The binder covers a largely helical surface of the DNA-binding protein SSO0352, where a few hydrophobic side chains lie among glutamines and charged residues, beside a short loop carrying an arginine and a lysine.

Target sequence: MSTPNSYDDEELEELLRRKAAQEQKRIEEERKRKAELESQKESILRVILTPEARQRLTNIKLVKPEFAESLENQLIALAQSGRIKIPITDEELKQILEQISQQNRRDFKIQIRERGWK

The binder is a nanobody (VHH) of 122 residues that starts as: QVQLVESGGGLVQAGASLRLSCAASGSFSSVIIVIMGWYRQAPGKQRELVAAIDSLSGDTNYADSVKGRFTISRDRAKNMVYLQMNSLKPEDTAVYYCNFEILKGNSFESSWGQGTQVTVSS

Predicted structure:
Amino acid sequence: MSTPNSYDDEELEELLRRKAAQEQKRIEEERKRKAELESQKESILRVILTPEARQRLTNIKLVKPEFAESLENQLIALAQSGRIKIPITDEELKQILEQISQQNRRDFKIQIRERGWK
Amino acid sequence: QVQLVESGGGLVQAGASLRLSCAASGSFSSVIIVIMGWYRQAPGKQRELVAAIDSLSGDTNYADSVKGRFTISRDRAKNMVYLQMNSLKPEDTAVYYCNFEILKGNSFESSWGQGTQVTVSS
């Protein structure tokens, strides 16, 4: 049994090393891009929300991070549209949240009736 | 996805009152209601704004021809909008349409009802 061909092992190790380095570089650049976008989003939110509304959204993010992020994107779109006055107040944010909450209750009620819930 | 159904139209004499109602139903997932309003279209005329209400602030806007006679209001809990029409005139005869301007996800959409006929006889 002959020894493994050493130049084949070196070529494979170098290829794996380049792939790993390339992947690590890609991950690092994506992480930087995400951080920059989050910083920009935070700056926009400071302009479009009152301090009280911003605090409420931060509290929601601690409990429901995916919901809060979706809501942030909607609030930014709403503010940029020119259809409403900015900054969005805490009372207005509560009205949005109440609307969403009542819709969820309606959907639950419909499911109960369809399944014959008692 | 959001569906609007108007009610409360009919035939009345000049000087009478009517109250139009608009109920929203369907899927509201990721929906923010921005503006609710009433439009009308008389035969051979273009559809015109009658009244609108900002869903968040409650600020209202009225056509000059209806100021002081018509009142828009909303029920946030039920996603309903109303148009109280007082001192009706023959010139108010039209099909009245409910309209919601909504933000669904990141896209703005306009939802319209099928309309309710209001006829005011002299």
């Amino acid at each position: 049994m002959s020894t493994p061909n050493s130049y084949d092992d070196e070529e494979l190790e170098e290829l794996l090393r380049r792939k790993a380095a390339q992947e690590q570089k890609r991950i690092e650049e994506e992480r930087k891009r995400k951080a920059e976008l989050e910083s920009q989003k935070e700056s926009i939110l400071r302009v479009i929300l009152t301090p009280e509304a911003r605090q409420r959204l931060t509290n929601i993010k601690l409990v429901k991070p995916e919901f809060a992020e979706s809501l942030e994107n909607q609030l930014i779109a709403l503010a940029q549209s020119g259809r409403i006055k900015i900054p969005i107040t805490d009372e207005e944010l509560k009205q949005i949240l109440e609307q969403i909450s009542q819709q969820n209750r309606r959907d639950f009620k419909i499911q109960i009736r369809e399944r014959g819930w008692k | 996805q959001v569906q609007l159904v108007e009610s409360g139209g009919g035939l009345v004499q000049a000087g009478a009152s009517l109250r139009l109602s608009c109920a929203a139903s369907g899927s509201f997932s990721s929906v923010i209601i921005v503006i609710m309003g009433w439009y009308r279209q008389a035969p051979g005329k273009q559809r015109e704004l009658v009244a609108a209400i900002d869903s968040l602030s409650g600020d209202t806007n009225y056509a000059d021809s209806v100021k002081g006679r018509f009142t828009i209001s909303r029920d946030r809990a039920k996603n309903m909008v109303y148009l109280q029409m007082n001192s009706l005139k023959p010139e108010d005869t039209a099909v009245y349409y409910c309209n919601f301007e909504i933000l669904k996800g990141n896209s703005f959409e306009s939802s319209w009802g099928q309309g309710t006929q209001v006829t005011v006889s002299s």

Every verdict on binding here comes from a prediction, and the structures too are computed rather than measured. Numbering runs sequentially along each chain and follows no antibody scheme. Each step mutates the incumbent, the best binder so far.

At the start, CDR3 lies against target Q74, A77, L78, S81 and R83. CDR1 shares part of that patch and extends to target I96, Q99 and Q103, while CDR2 meets target K85 and I96. The framework reaches target Q95 and R106.

Step 1, G26L+I32M+V34N+F108Q, is expected to reduce affinity sharply. In the incumbent, I32 and V34 of CDR1 and F108 of CDR3 together cover target Q74, A77, L78, S81, R83 and I96, while G26 has no steady partner. The variant cannot be placed reliably. Swapping two hydrophobic side chains for amides beside target L78 is a plausible cause, though neither swap is isolated.

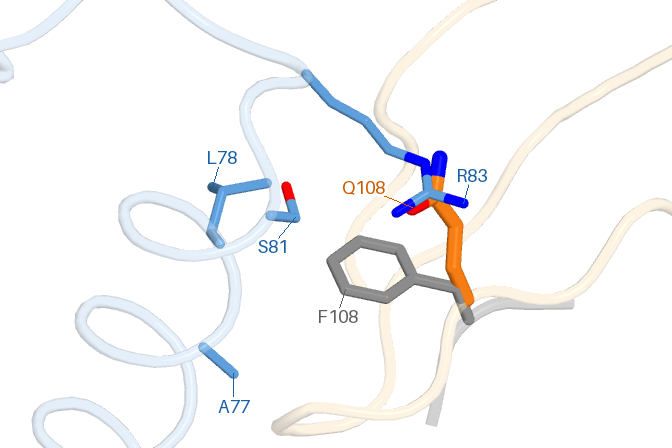
F108Q laid onto the earlier design's pose, with the old side chain gray, the new one orange and target A77, L78, S81 and R83 blue. Only one of the repeated predictions is pictured each time, with dashes for its possible hydrogen bonds; the description keeps to bonds found in a majority of the models.

Step 2 makes G105D alone and is expected to reduce affinity. The backbone of this CDR3 glycine hydrogen-bonds to target Q74, and the aspartate variant has no dependable pose. Glycine may allow a loop shape or a close approach that a side chain hinders.

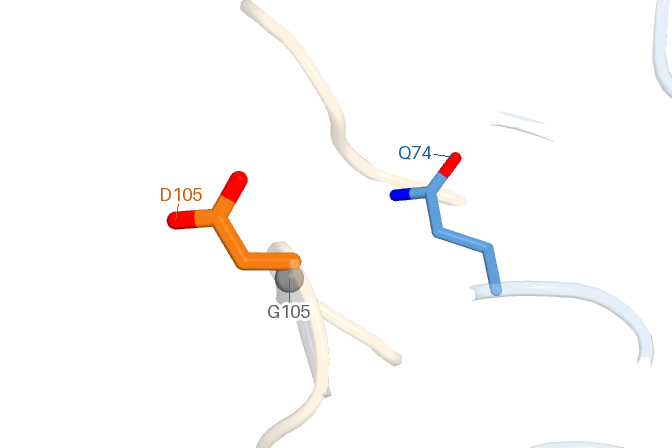
G105D beside target Q74.

In step 3, S27D+F28L+V31I+L56S is expected to reduce affinity greatly. F28 in CDR1 rests on target Q103 and L56 in CDR2 on target I96, whereas S27 and V31 make little or no contact. The new contacts are uncertain, but shrinking both packing side chains probably removes useful nonpolar surface.

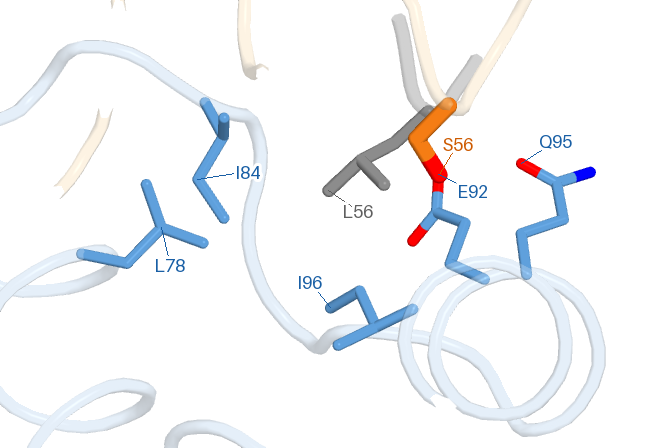
L56S laid onto the earlier design's pose, near target L78, I84, E92, Q95 and I96.

Step 4, I33L, leaves predicted affinity about the same. Both isomers lie against target Q99 from CDR1, although the leucine variant lacks the backbone hydrogen bond to it. Similar bulk seems to be enough here.

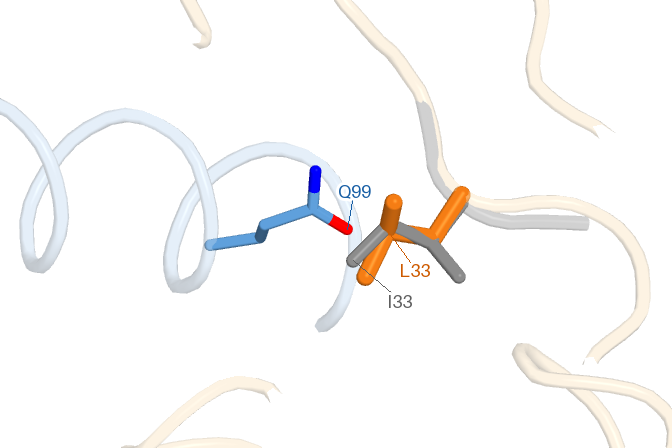
I33L beside target Q99.

F108N, in step 5, is expected to reduce affinity by a wide margin. The phenyl ring spans target A77, L78, S81 and R83, and with asparagine no convincing pose emerges. This single mutation shows that the position matters, probably because a small polar amide cannot cover the nonpolar patch as a ring does.

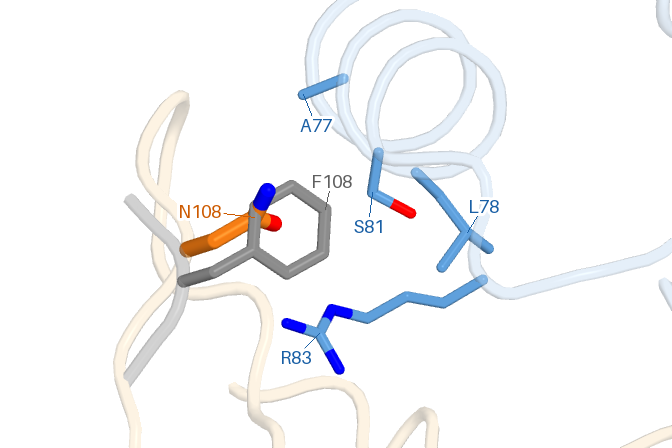
F108N with target A77, L78, S81 and R83.

Step 6 introduces N106L, which is expected to enhance affinity. The CDR3 asparagine only grazes target N73 and Q74, while leucine settles against both. Polar side chains also have methylene groups, which may give leucine a surface to bury. Elsewhere, binder V31 gains a backbone hydrogen bond to target Q103. N106L is carried forward.

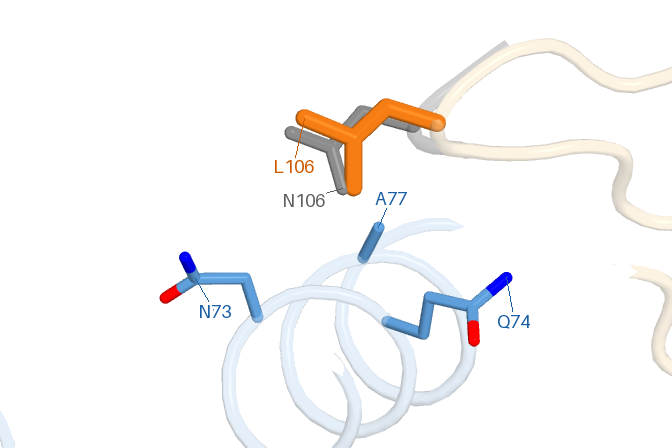
N106L with target N73, Q74 and A77.

With V31I in step 7, no real change in affinity is expected. Valine's backbone hydrogen bonds to target Q99 and Q103 give way to glancing contacts, so the contacts do not explain the even result. The incumbent keeps valine.

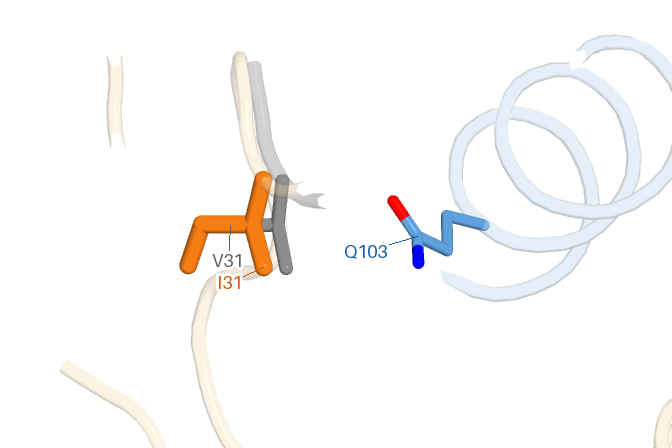
V31I beside target Q103.

Step 8 combines F28Y+V31A+I33L+D54L and is expected to reduce affinity steeply. The three original CDR1 residues engage target Q99 and Q103, and D54 in CDR2 brushes target R83. No trustworthy pose shows what replaces these contacts. I33L is neutral alone in step 4, which points to the other mutations or to the combination.

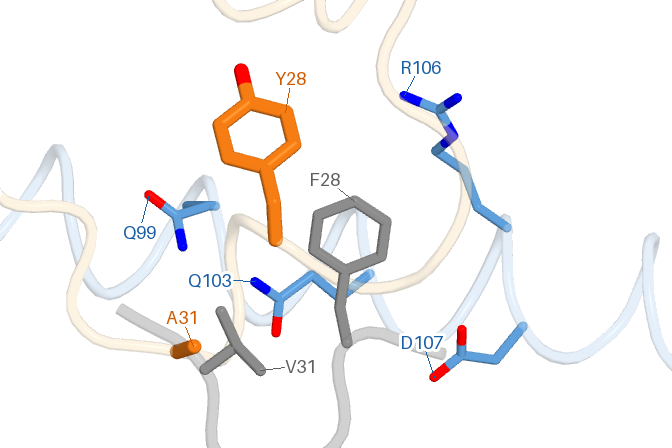
F28Y+V31A laid onto the earlier design's pose, near target Q99, Q103, R106 and D107.

Step 9 combines V31I+I35G+D54S+S107Q and is expected to enhance affinity. I31 keeps the backbone hydrogen bond to target Q103 but not the one to Q99, and S54 gives up a faint contact with target R83. Positions 35 in CDR1 and 107 in CDR3 have no steady partner before or after. Binder E101 gains packing against target R83, while binder S30 loses its backbone bond to target Q74.

These contacts do not readily explain the gain. An indirect effect on loop shape is possible, and no single mutation can take the credit. All four join N106L in the incumbent.

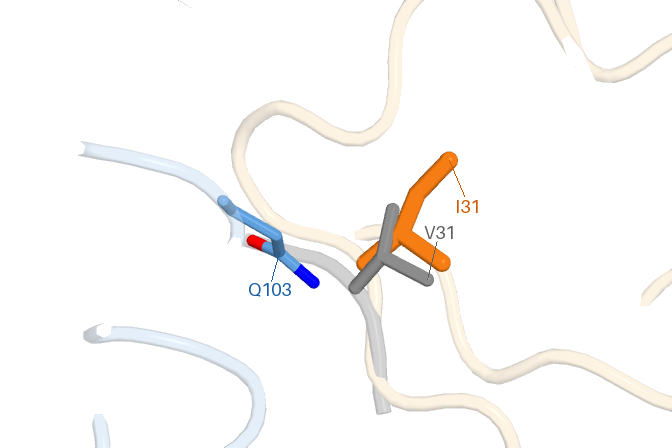
V31I next to target Q103.

For step 10, I32V+S55R+L56M+L106E is expected to reduce affinity substantially. V32 still meets target I96 and E106 still meets target N73, but both positions lose target Q74. In CDR2, R55 now leans on target Q99, and M56 adds packing and a backbone hydrogen bond to target Q95. Those additions may not make up for uncovering target Q74 and bringing new charges into the interface.

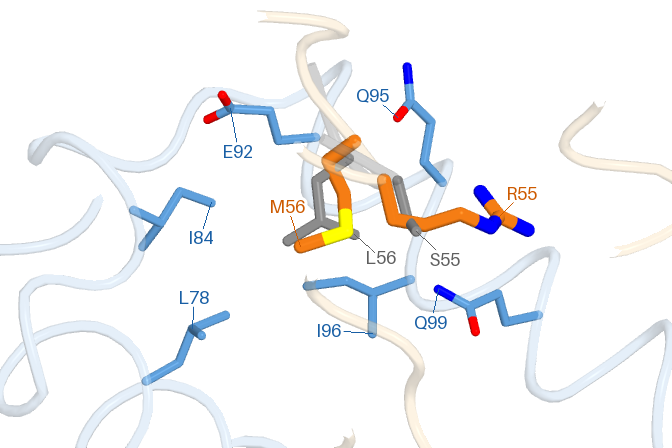
L56M+S55R with target L78, I84, E92, Q95, I96 and Q99.

Step 11, I31F+I33T+S55T+D59G, is expected to reduce affinity. Positions 31 and 33 keep their backbone hydrogen bonds, and position 55 stays marginal. Glycine removes the salt bridge from D59 in CDR2 to target K85, and binder F28 no longer rests on target Q103. Either loss could contribute.

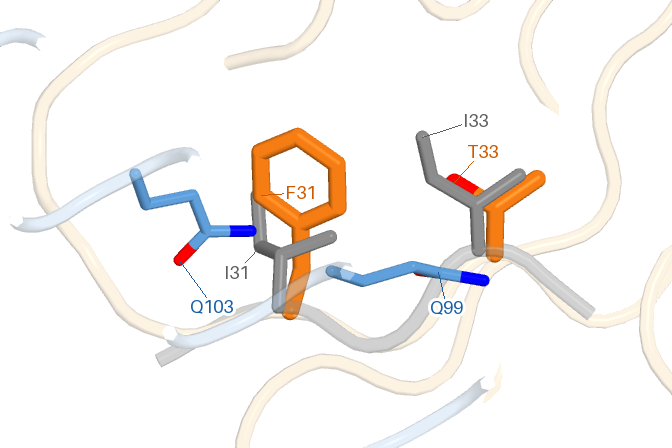
I31F+I33T with target Q99 and Q103.

I31F+V34T+S55L+L103E, tried in step 12, is expected to reduce affinity severely. In the incumbent, V34 sits against target L78 and L103 of CDR3 against target Q74. I31 bonds through its backbone, and S55 hardly engages. The variant's placement is uncertain, but a hydroxyl and a carboxylate probably suit the two packing sites poorly.

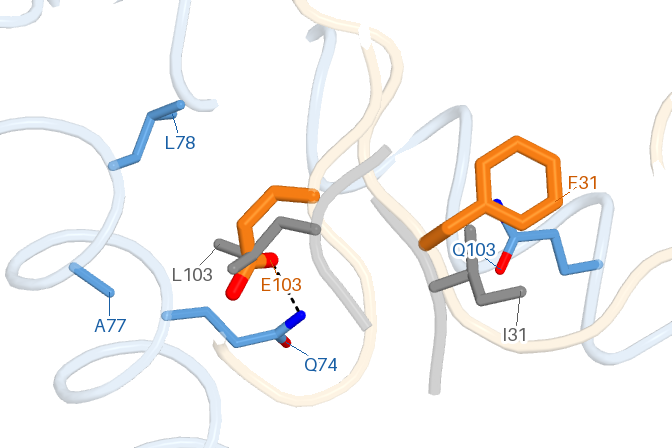
L103E+I31F with target Q74, A77, L78 and Q103.

Step 13 brings I31V+S57G+E101Q+F108Y, a set expected to reduce affinity strongly. In CDR3, Q101 loses glutamate's salt bridge and packing with target R83. Y108 hydrogen-bonds to target S81 and to the backbone of target A77 and L78, but gives up packing against A77. Position 31 shifts its backbone bond from target Q103 to Q99, position 57 stays peripheral, and binder F28 loses target R106. The missing charge pair is a reasonable suspect, though burying tyrosine's hydroxyl may also carry a cost.

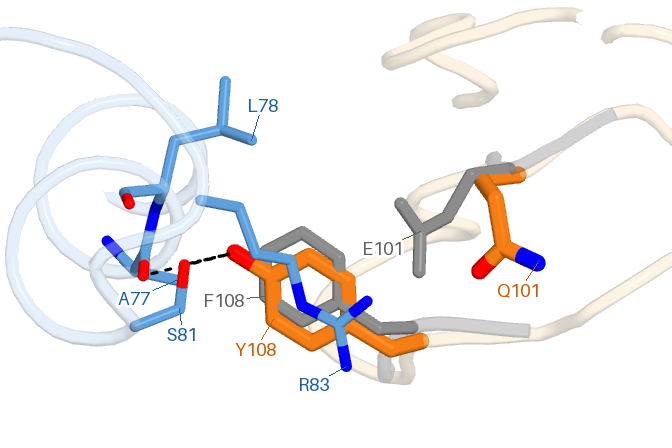
F108Y+E101Q with target A77, L78, S81 and R83.

After F28H in step 14, affinity is expected to hold roughly steady. Phenylalanine lies against target Q103 and R106 and makes a backbone bond to the former, whereas histidine only skims target Q103 and D107. Binder I32 gains packing with target L78, and binder E101 loses packing with target R83. The phenyl ring appears less important than its contacts suggest. The incumbent retains F28.

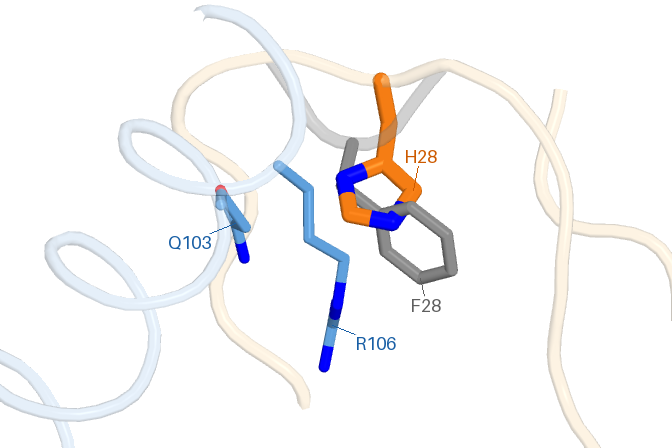
F28H with target Q103 and R106.

Step 15, S30F+I33Q+G105A+F108L, is expected to reduce affinity greatly. A105 loses the backbone hydrogen bond to target Q74, and L108 reaches target S81 and R83 but no longer A77 or L78. F30 remains marginal and Q33 keeps its backbone bond. Binder L106 picks up target A77, but the salt bridge from binder D59 to target K85 disappears. The result agrees with the single mutations at 105 and 108, without separating their shares.

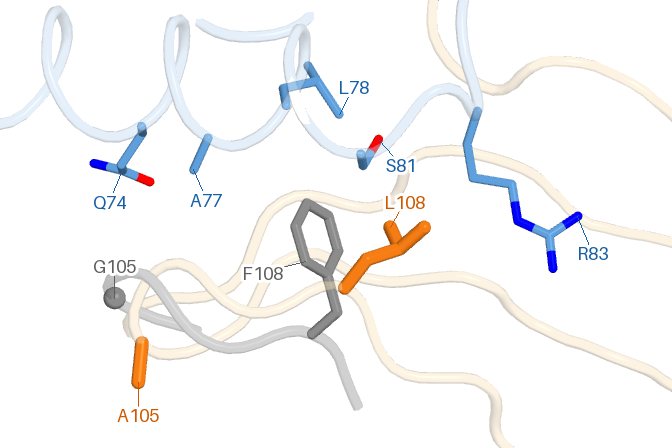
F108L+G105A with target Q74, A77, L78, S81 and R83.

In step 16, F28L+V34T+S57P+L103M is expected to reduce affinity sharply. It alters the side chains that cover target Q103, R106, L78 and Q74, and it puts proline into CDR2 near target E92. With no reliable pose, the cause stays open. A polar group at 34 and a constrained backbone at 57 are both candidates.

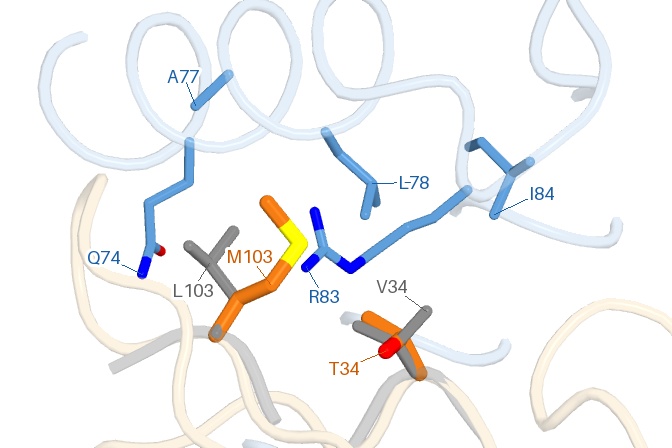
L103M+V34T laid onto the earlier design's pose, near target Q74, A77, L78, R83 and I84.

Step 17 makes F28L+I31N+L56S+S57H and is expected to reduce affinity by a large amount. The binder adopts a different pose. Position 56 leaves target E92 and I96 for K85, N31 loses the backbone bond to target Q103, and L28 and H57 have no steady partner. F28L and L56S also occur together in step 3. Since histidine is tolerated at 28, losing the leucine at 56 may matter more, but it is never tested alone.

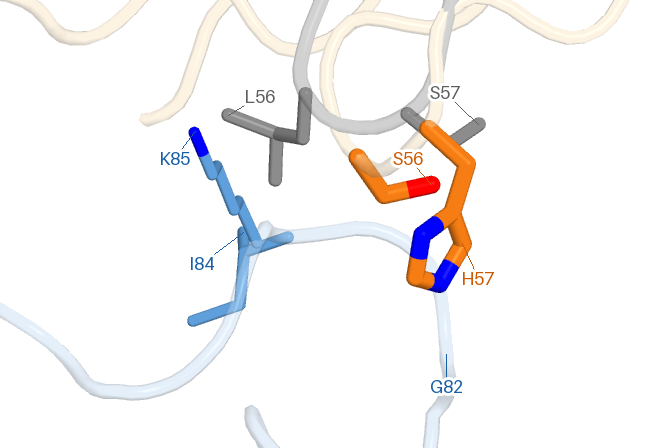
L56S+S57H, with the old binder laid onto the new pose, near target G82, I84 and K85.

I33L+V34I+L56F+G105D, in step 18, is expected to reduce affinity steeply. L33 keeps its backbone bond, I34 adds contact with target R83, and F56 trades target E92 for L78 and I84 while keeping I96. However, D105 loses the bond to target Q74, and binder D59 loses its salt bridge. G105D is unfavorable alone in step 2 and probably accounts for part of the drop.

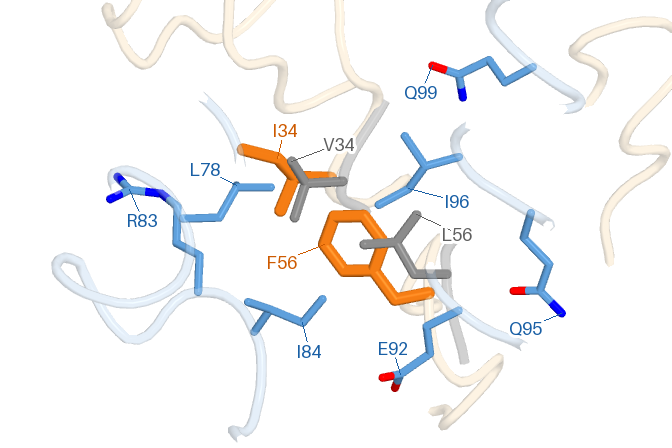
L56F+V34I with target L78, R83, I84, E92, Q95, I96 and Q99.

Step 19, I32L+I33F+S55A+L56F, is expected to leave affinity essentially unchanged. L32 holds target I96 but loses Q74, F33 adds packing against target Q99, and A55 stays marginal. F56 again lies against target L78, I84 and I96, a nonpolar group that suits a ring. Binder G26 gains a backbone bond to target R106, and binder V34 gains packing with target R83. Gains and losses may cancel, and the incumbent stays.

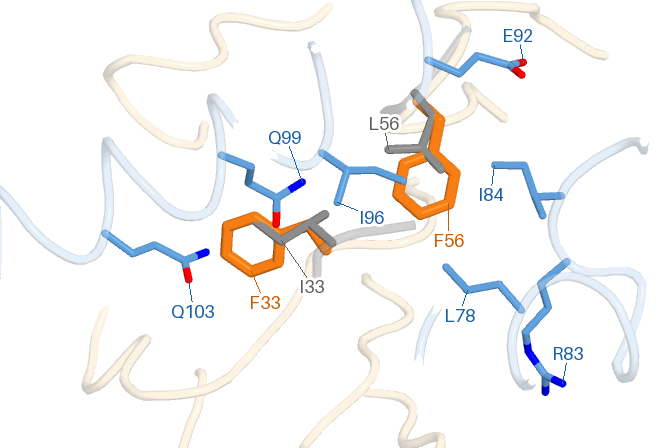
L56F+I33F with target L78, R83, I84, E92, I96, Q99 and Q103.

The best design is the incumbent from step 9, carrying V31I+I35G+D54S+N106L+S107Q. Together these mutations are expected to enhance affinity greatly over the start, although the modelled interface is only moderately confident.

Final sequence: QVQLVESGGGLVQAGASLRLSCAASGSFSSIIIVGMGWYRQAPGKQRELVAAISSLSGDTNYADSVKGRFTISRDRAKNMVYLQMNSLKPEDTAVYYCNFEILKGLQFESSWGQGTQVTVSS

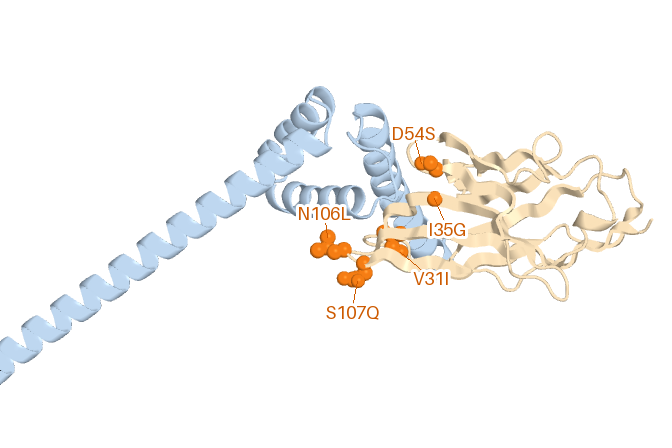
The whole final complex, with the target pale blue, the binder pale orange and the side chains that differ from the start as orange spheres.

Against this target, the predictions favor a CDR3 with phenylalanine at 108 over target A77, L78, S81 and R83, leucine at 106 against target N73 and Q74, and glycine at 105 with its backbone bonded to target Q74. Each of these preferences has support from a single mutation.

Evidence from combined mutations is less direct. It favors hydrophobic side chains at binder 32, 34, 56 and 103, covering target Q74, L78 and I96, and acidic ones at binder 59 and 101, paired with target K85 and R83. Binder 31 and 33 act mainly through the backbone and accept conservative swaps, and 28 accepts histidine. Binder I31, G35, S54 and Q107 are favored as a set.

The predictions argue against small or polar replacements at binder 108, adding a side chain at 105, making the hydrophobic packing positions polar, and removing either acidic partner. In these variants, extra contacts elsewhere do not make up for such changes.